The target is large ribosomal subunit protein eL30.

Target sequence: MVATKKTKKSLESINSRLQLVMKSGKYVLGYKQTLKMIRHGKVKLVILANNCPALRKSEVEYYAMLAKTGVHHYSGNNIELGTACGKYYRVCTLAIIDPGDSDIIRNMPEQTGEK

Starting nanobody, numbered sequentially along the chain shown: QVQLVESGGGLVQPGGSLRLSCAASGSDFDKRMNGWYRQAPGKQRELVAHIFNGVVKIYADSVKGRFTISRDNAKNTVYLQMNSLKPEDTAVYYCNETYMKESSGIKWYGPADDSWGQGTQVTVSS

The two are predicted to dock like this:
Amino acid sequence: MVATKKTKKSLESINSRLQLVMKSGKYVLGYKQTLKMIRHGKVKLVILANNCPALRKSEVEYYAMLAKTGVHHYSGNNIELGTACGKYYRVCTLAIIDPGDSDIIRNMPEQTGEK
Amino acid sequence: QVQLVESGGGLVQPGGSLRLSCAASGSDFDKRMNGWYRQAPGKQRELVAHIFNGVVKIYADSVKGRFTISRDNAKNTVYLQMNSLKPEDTAVYYCNETYMKESSGIKWYGPADDSWGQGTQVTVSS
């Protein structure tokens, strides 16, 4: 299903940022590796495909919340996310450890508890 | 500021049961993580249980099988059913709520979004 014009533009922007992470940064792919890295405090951003199973999605979100790690719900499915990561297999869950040259983290809200 | 109100604490004999309740003022229950923490004298506050999205329920090892967390969305209330209570469960119990922020397609949770109740004393002794 092709996303709306606004959603499609957002997805294309994320894909470019992801490609740069894949080339210049550090990451892990997959549910188990993502949870491991979240628990160790290494993750800067988690990305979930839009067809991630509900229990798996909720568990990743729970641990990300404990680690104060942002979560992005990718507008594409696990095939599209896998392709964006430069893989020939489906990717449901992605954890960015170091964005490298990518500005993908800059779009995360900078929120503090000072207000 | 969200006001969380705990109730149901008290004095109980070992082996007894209590049910704690946490009433919140908000109605966006599906955007919140709720939990119970406790603090015994001389110890740091520790997690007892979390409930998130109705499908994730996490318990501290020390309470597994004895405590059950649940949520009633219609009443905006989180419960902690405590069975088979032990003297080691004696503590002030706090309910907690974390609101999920969303900006630019990113969901983020942080200390600024945590709400805490005032605590309710649970004492387990003969």
């Amino acid at each position: 299903m092709v996303a709306t014009k606004k959603t499609k533009k957002s997805l294309e922007s994320i894909n470019s940022r992801l490609q740069l992470v894949m080339k210049s940064g550090k990451y892990v792919l997959g549910y188990k590796q993502t949870l491991k890295m979240i628990r160790h405090g290494k993750v800067k951003l988690v990305i979930l495909a839009n067809n991630c199973p509900a229990l798996r999605k909720s568990e990743v979100e729970y641990y990300a919340m404990l680690a104060k790690t942002g979560v992005h719900h990718y507008s594409g499915n696990n095939i599209e996310l896998g392709t964006a990561c430069g893989k020939y297999y489906r990717v449901c869950t992605l954890a960015i450890i170091d964005p490298g040259d990518s500005d993908i983290i800059r779009n995360m809200p900078e929120q503090t508890g000072e207000k | 500021q969200v006001q969380l109100v705990e109730s149901g604490g008290g004095l109980v004999q070992p082996g007894g049961s209590l049910r704690l309740s946490c009433a919140a003022s908000g109605s966006d229950f599906d955007k919140r993580m709720n939990g119970w923490y406790r603090q015994a004298p001389g110890k740091q506050r520790e997690l007892v249980a979390h409930i998130f999205n109705g499908v994730v329920k996490i318990y501290a090892d020390s309470v597994k099988g004895r405590f059950t967390i649940s949520r009633d969305n219609a009443k905006n209330t989180v419960y902690l059913q405590m069975n088979s209570l032990k003297p080691e469960d004696t503590a002030v119990y706090y309910c907690n709520e974390t609101y999920m922020k969303e900006s630019s397609g990113i969901k983020w949770y942080g200390p600024a979004d945590d709400s805490w109740g005032q605590g309710t004393q649970v004492t387990v002794s003969s």

Every structure and change in binding here comes from computation, not experiment.

What does K101→R do in the binder's CDR3?

It underperforms the starting design in silico. The lysine only grazes target T112, and with arginine the complex cannot be modelled confidently. So light a contact does not explain the loss.

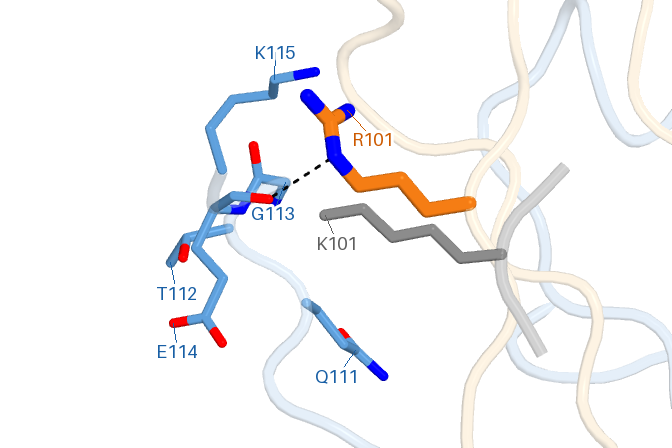
K101→R near target Q111, T112 and E114, with the old side chain gray, the new one orange and target residues blue. These views use one predicted model apiece and draw its polar contacts as dashes; a bond that most other predictions lack is treated as absent in the text.

How does Y109→T fare, further along CDR3?

Predicted binding is reduced. The tyrosine rests against M65 on a target helix, whereas the threonine variant has no reliable pose. Threonine may be a poorer fit against that methionine.

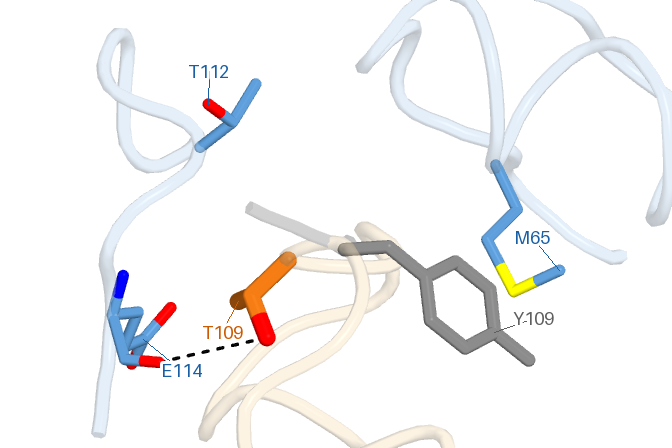
Y109→T, with target M65, T112 and E114.

What about F52→M in CDR2?

This swap is predicted to impair binding severely. The phenylalanine lies across target S58, E61, Y62 and M65, and the methionine variant cannot be placed with confidence. Both are hydrophobic, so the ring's flat shape probably matters.

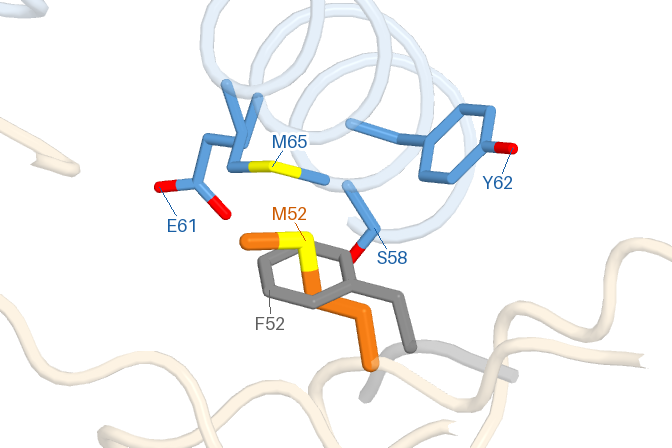
F52→M beside target S58, E61, Y62 and M65.

What happens with Y109→K?

Predicted binding is essentially unchanged, and the starting design remains the incumbent. Packing against target M65 gives way to a faint touch on target G70, so the tyrosine's contact appears dispensable.

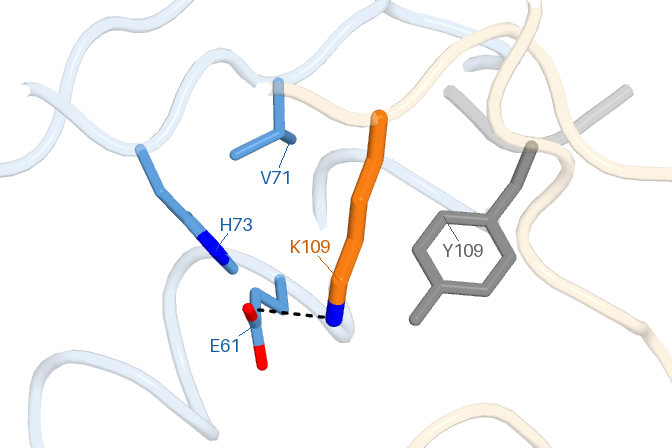
Y109→K, with the old binder laid onto the new pose, near target E61, V71 and H73.

How does F52→H compare?

It is inferior by the score, and its pose is uncertain. Histidine keeps a ring, but a smaller, more polar one that may cover target Y62 and M65 less well than phenylalanine does.

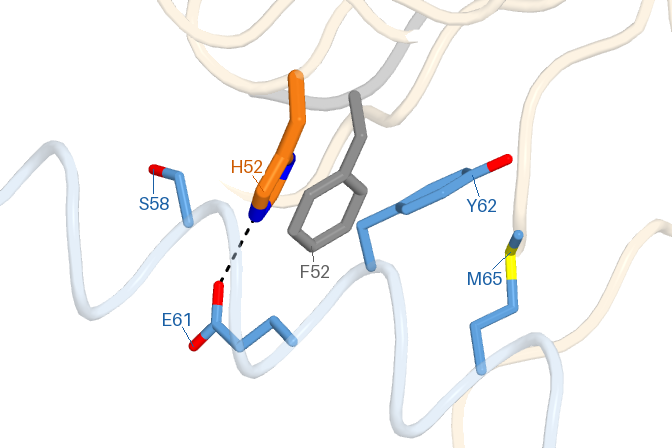
F52→H among target S58, E61, Y62 and M65.

What comes of K107→W in CDR3?

It far outperforms the starting design in silico and becomes the incumbent. Like the lysine, tryptophan hydrogen-bonds backbone to backbone with target V71 and leans on target H73. It also lies against target K115 and hydrogen-bonds to the backbone of target E114.

The pose shifts: binder K31 now meets target K115 and bonds to its backbone, while binder W108 settles on target T69. The broad indole ring plausibly offers more surface for packing, though the benefit may come partly from this rearrangement.

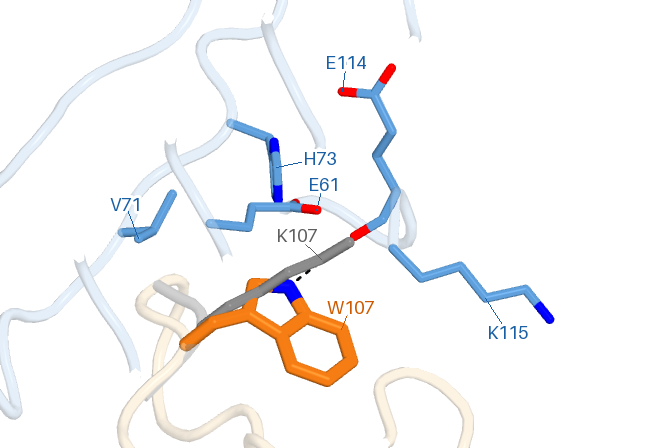
K107→W, with target V71, H73, E114 and K115.

With W107 in place, what does F52→R do?

Predicted binding is sharply reduced, and no trustworthy pose emerges. A flexible, charged chain seems a poor substitute for the ring against target Y62 and M65, even with the target's acidic E61 nearby.

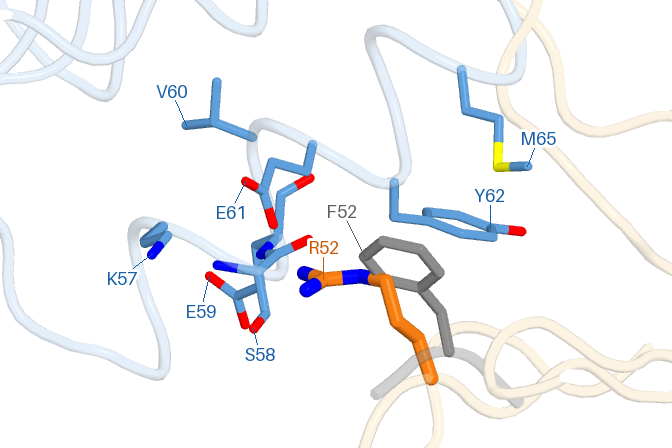
F52→R laid onto the earlier design's pose, near target S58, E61, Y62 and M65.

How does Y99→E turn out in CDR3?

It is far inferior by the score. Tyrosine just brushes target M65, and glutamate holds no stable contact. The pose moves, creating contacts elsewhere in CDR3 but breaking the salt bridge from binder K31 to target E61. The tyrosine may act indirectly, by supporting the loop.

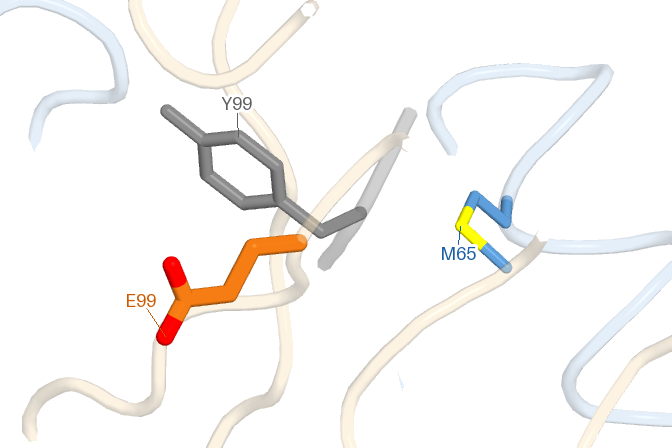
Y99→E near target M65.

What is the effect of K31→L in CDR1?

The swap is predicted to impair binding greatly. Although close to the like charge of target K57, the lysine forms a salt bridge with target E61 and bonds to the backbone of target K115. Leucine's side chain can do neither, which may be why the variant lacks a dependable pose.

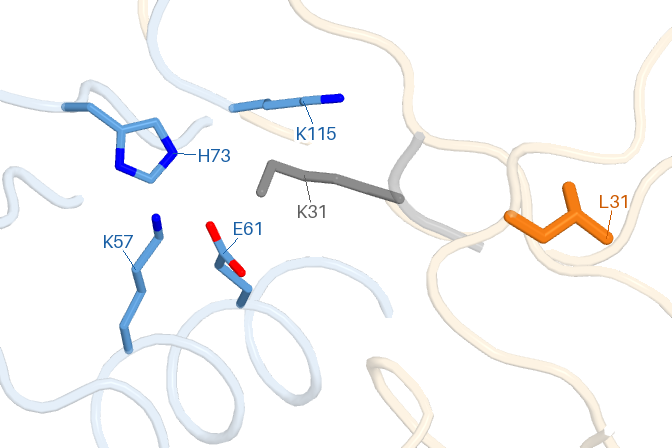
K31→L laid onto the earlier design's pose, with target K57, E61, H73 and K115.

Where does S104→P in CDR3 lead?

It underperforms heavily in silico. Serine skims target M108 and Q111, and proline similarly skims target E110 and Q111. The pose changes, however, and binder K31 loses its hold on target K115 and its packing on target E61. Proline may bend the loop unfavorably here.

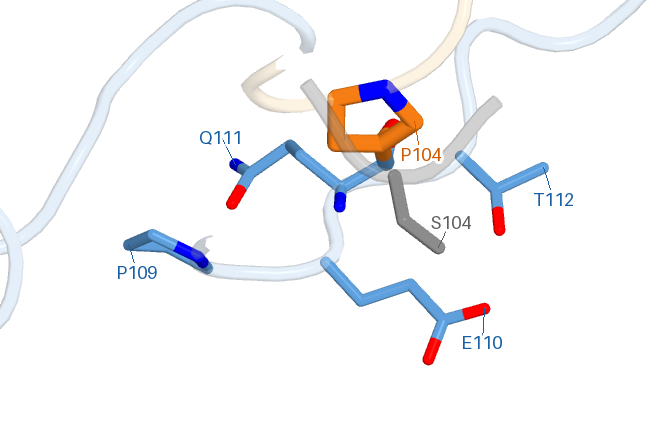
S104→P beside target P109, E110, Q111 and T112.

And Y99→N?

Predicted binding is greatly reduced. The light touch on target M65 disappears, and binder K31 and W107 both lose contact with target K115. Neutral asparagine suffers as glutamate does, suggesting that the missing aromatic bulk matters more than charge.

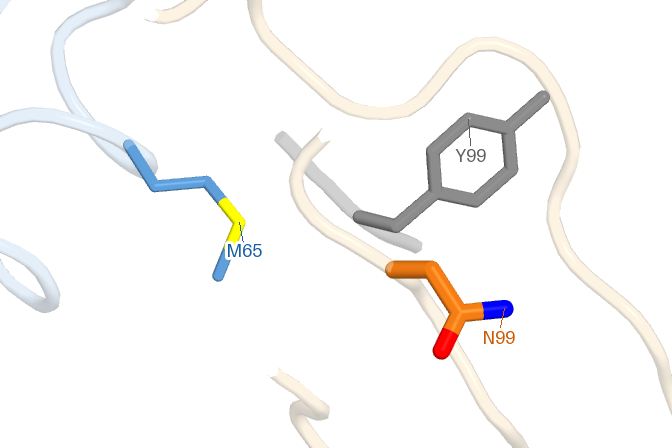
Y99→N, with target M65.

What does the trial of G105→S in CDR3 show?

By the score, it is much inferior to the incumbent. The backbone hydrogen bond to target H72 survives, but binder K31 and W107 let go of target K115. The loop may need a backbone geometry that glycine adopts most easily.

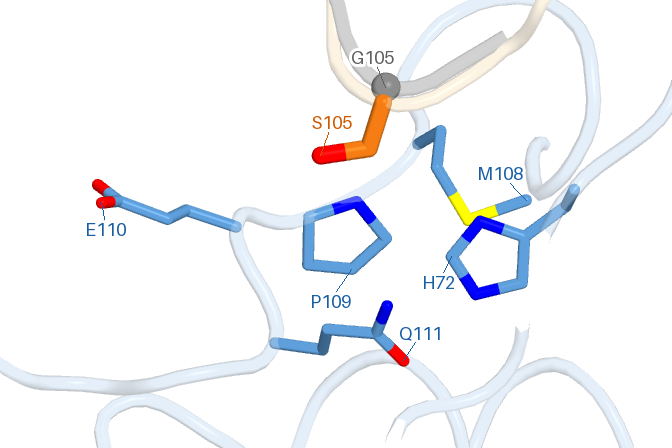
G105→S near target H72, M108 and Q111.

What follows from Y109→P?

Predicted binding is improved, and the swap joins W107 in the incumbent. Proline sits against target M65 and K68, as tyrosine does in the preceding incumbent, while the backbones of binder S104 and G105 gain hydrogen bonds to target Q111. Its constrained ring may steady a useful loop shape while preserving nonpolar contact.

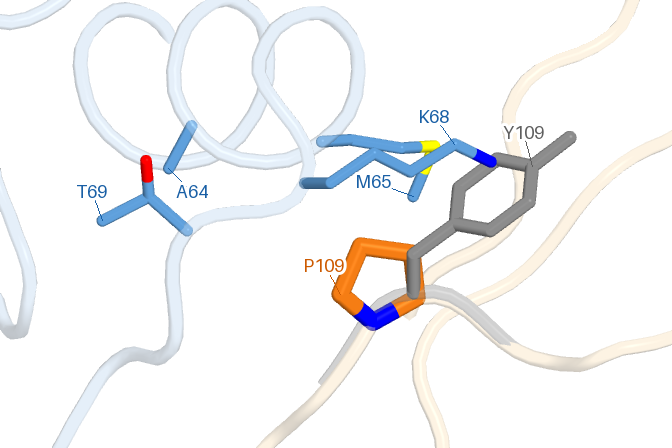
Y109→P beside target A64, M65, K68 and T69.

How does the design respond to F52→Y?

The variant is superior by the score and becomes the incumbent. The ring still covers target S58, E61, Y62 and M65, and tyrosine adds a hydrogen bond to that E61. Elsewhere, binder W108 reaches target I105 and binder P109 reaches target T69. This site seems to favor a six-membered aromatic ring, with room for a hydroxyl.

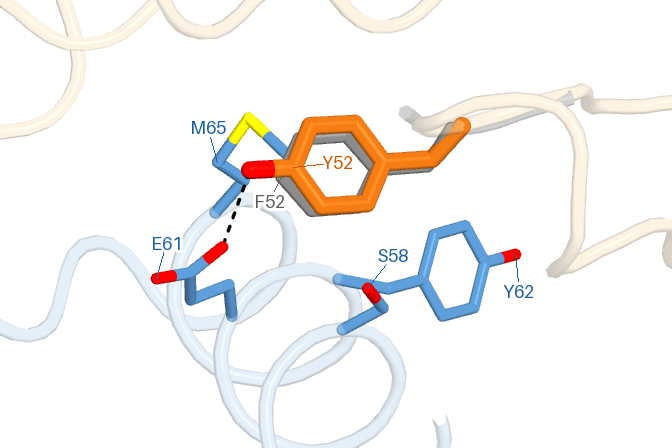
F52→Y, with target S58, E61, Y62 and M65.

What does G105→E bring?

It underperforms by a wide margin in silico. The backbone bond to target H72 persists, but target M108 loses contact with binder I106 and meets binder W108 instead. As with serine, adding a side chain may disturb the loop.

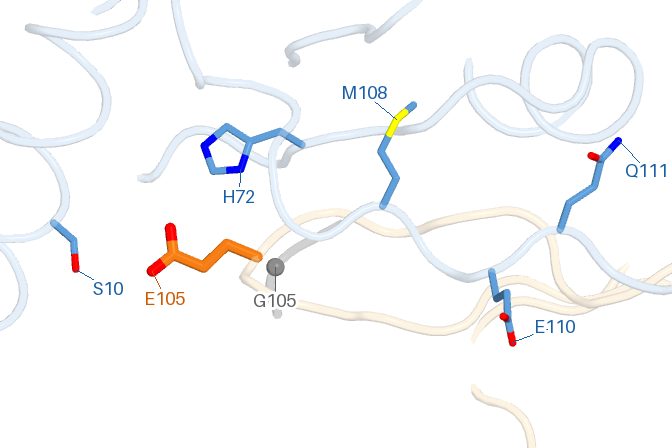
G105→E near target H72, M108, E110 and Q111.

What about P109→K?

Predicted binding is strongly reduced. Lysine keeps target M65 but gives up target K68 and T69, and binder W108 comes away from target T69 and G70. Lysine roughly matches tyrosine in the starting design, but here it displaces a proline that appears to organize its neighbors. A residue's value depends on what it replaces and what surrounds it.

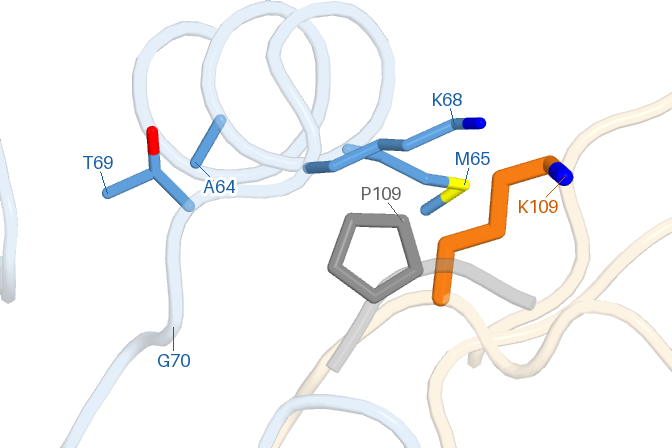
P109→K beside target M65, K68, T69 and G70.

How does V55→I fare in CDR2?

It is about level with the incumbent by the score, so valine stays. Either side chain rests on target L55, and a contact gained between binder W107 and target K115 brings no evident benefit.

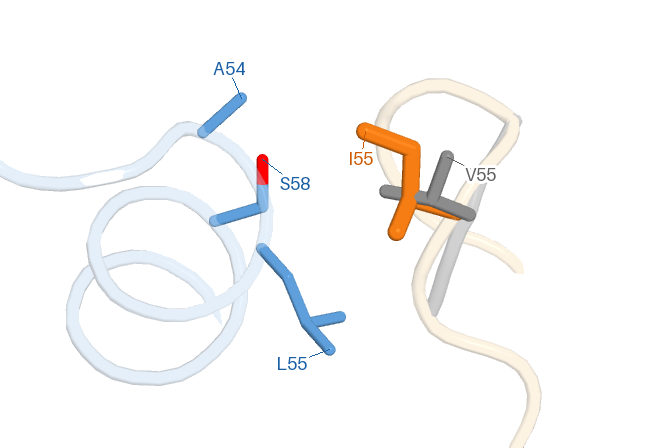
V55→I, with target A54, L55 and S58.

What happens with H50→I in CDR2?

This swap is predicted to impair binding severely. Histidine both touches and hydrogen-bonds to target Y62, while isoleucine only touches it. Binder N53 gains a bond to target E61, and binder P109 leaves target T69. The lost polar partner for the target tyrosine is a likely cause.

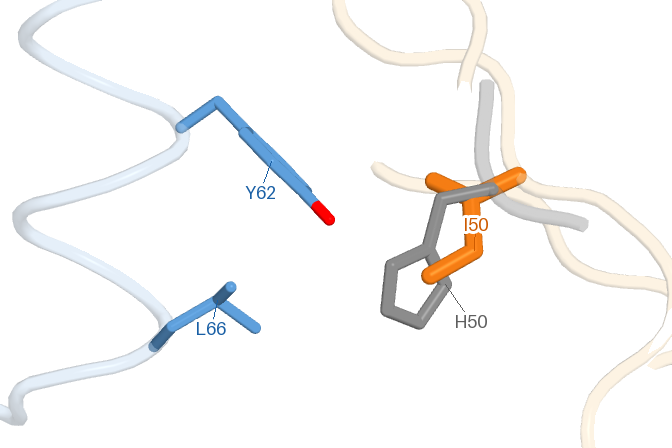
H50→I near target Y62 and L66.

Which design is best overall?

It carries F52→Y + K107→W + Y109→P, far outperforms the start in silico and has a confidently modelled interface.

Final sequence: QVQLVESGGGLVQPGGSLRLSCAASGSDFDKRMNGWYRQAPGKQRELVAHIYNGVVKIYADSVKGRFTISRDNAKNTVYLQMNSLKPEDTAVYYCNETYMKESSGIWWPGPADDSWGQGTQVTVSS

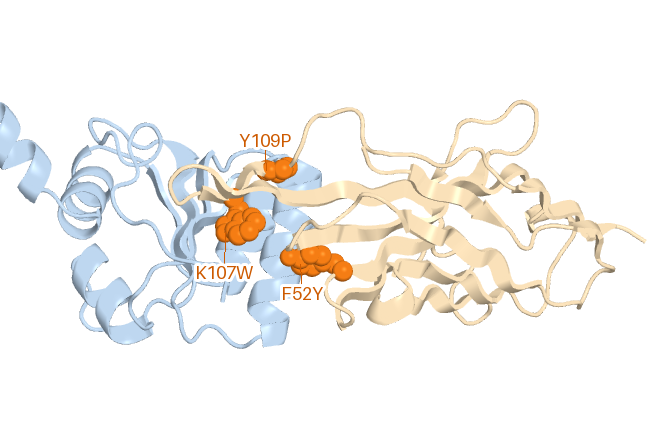
The whole final complex, with the target pale blue, the binder pale orange and side chains that differ from the start as orange spheres.

So what does this target want from a binder?

Along the target helix bearing E61, Y62 and M65, the predictions favor a six-membered aromatic ring at binder position 52, preferably tyrosine. Around it they favor polar partners: binder H50 for target Y62, and binder K31 for target E61. Binder M33, V56 and I58 add hydrophobic packing on target Y62, though no trial tests them.

In CDR3, the predictions favor tryptophan at 107, whose backbone pairs with the target strand at V71, and proline at 109 against target M65, K68 and T69. Binder I106 and W108 supply further packing. They also favor keeping binder Y99 and G105, perhaps for loop shape.

The binder swaps to avoid, by these predictions, are methionine, histidine or arginine at 52, aliphatic replacements at 31 or 50, smaller polar residues at 99, arginine at 101, proline at 104, a side chain at 105, and threonine or lysine instead of proline at 109. Even a residue that hardly meets the target can be costly to change.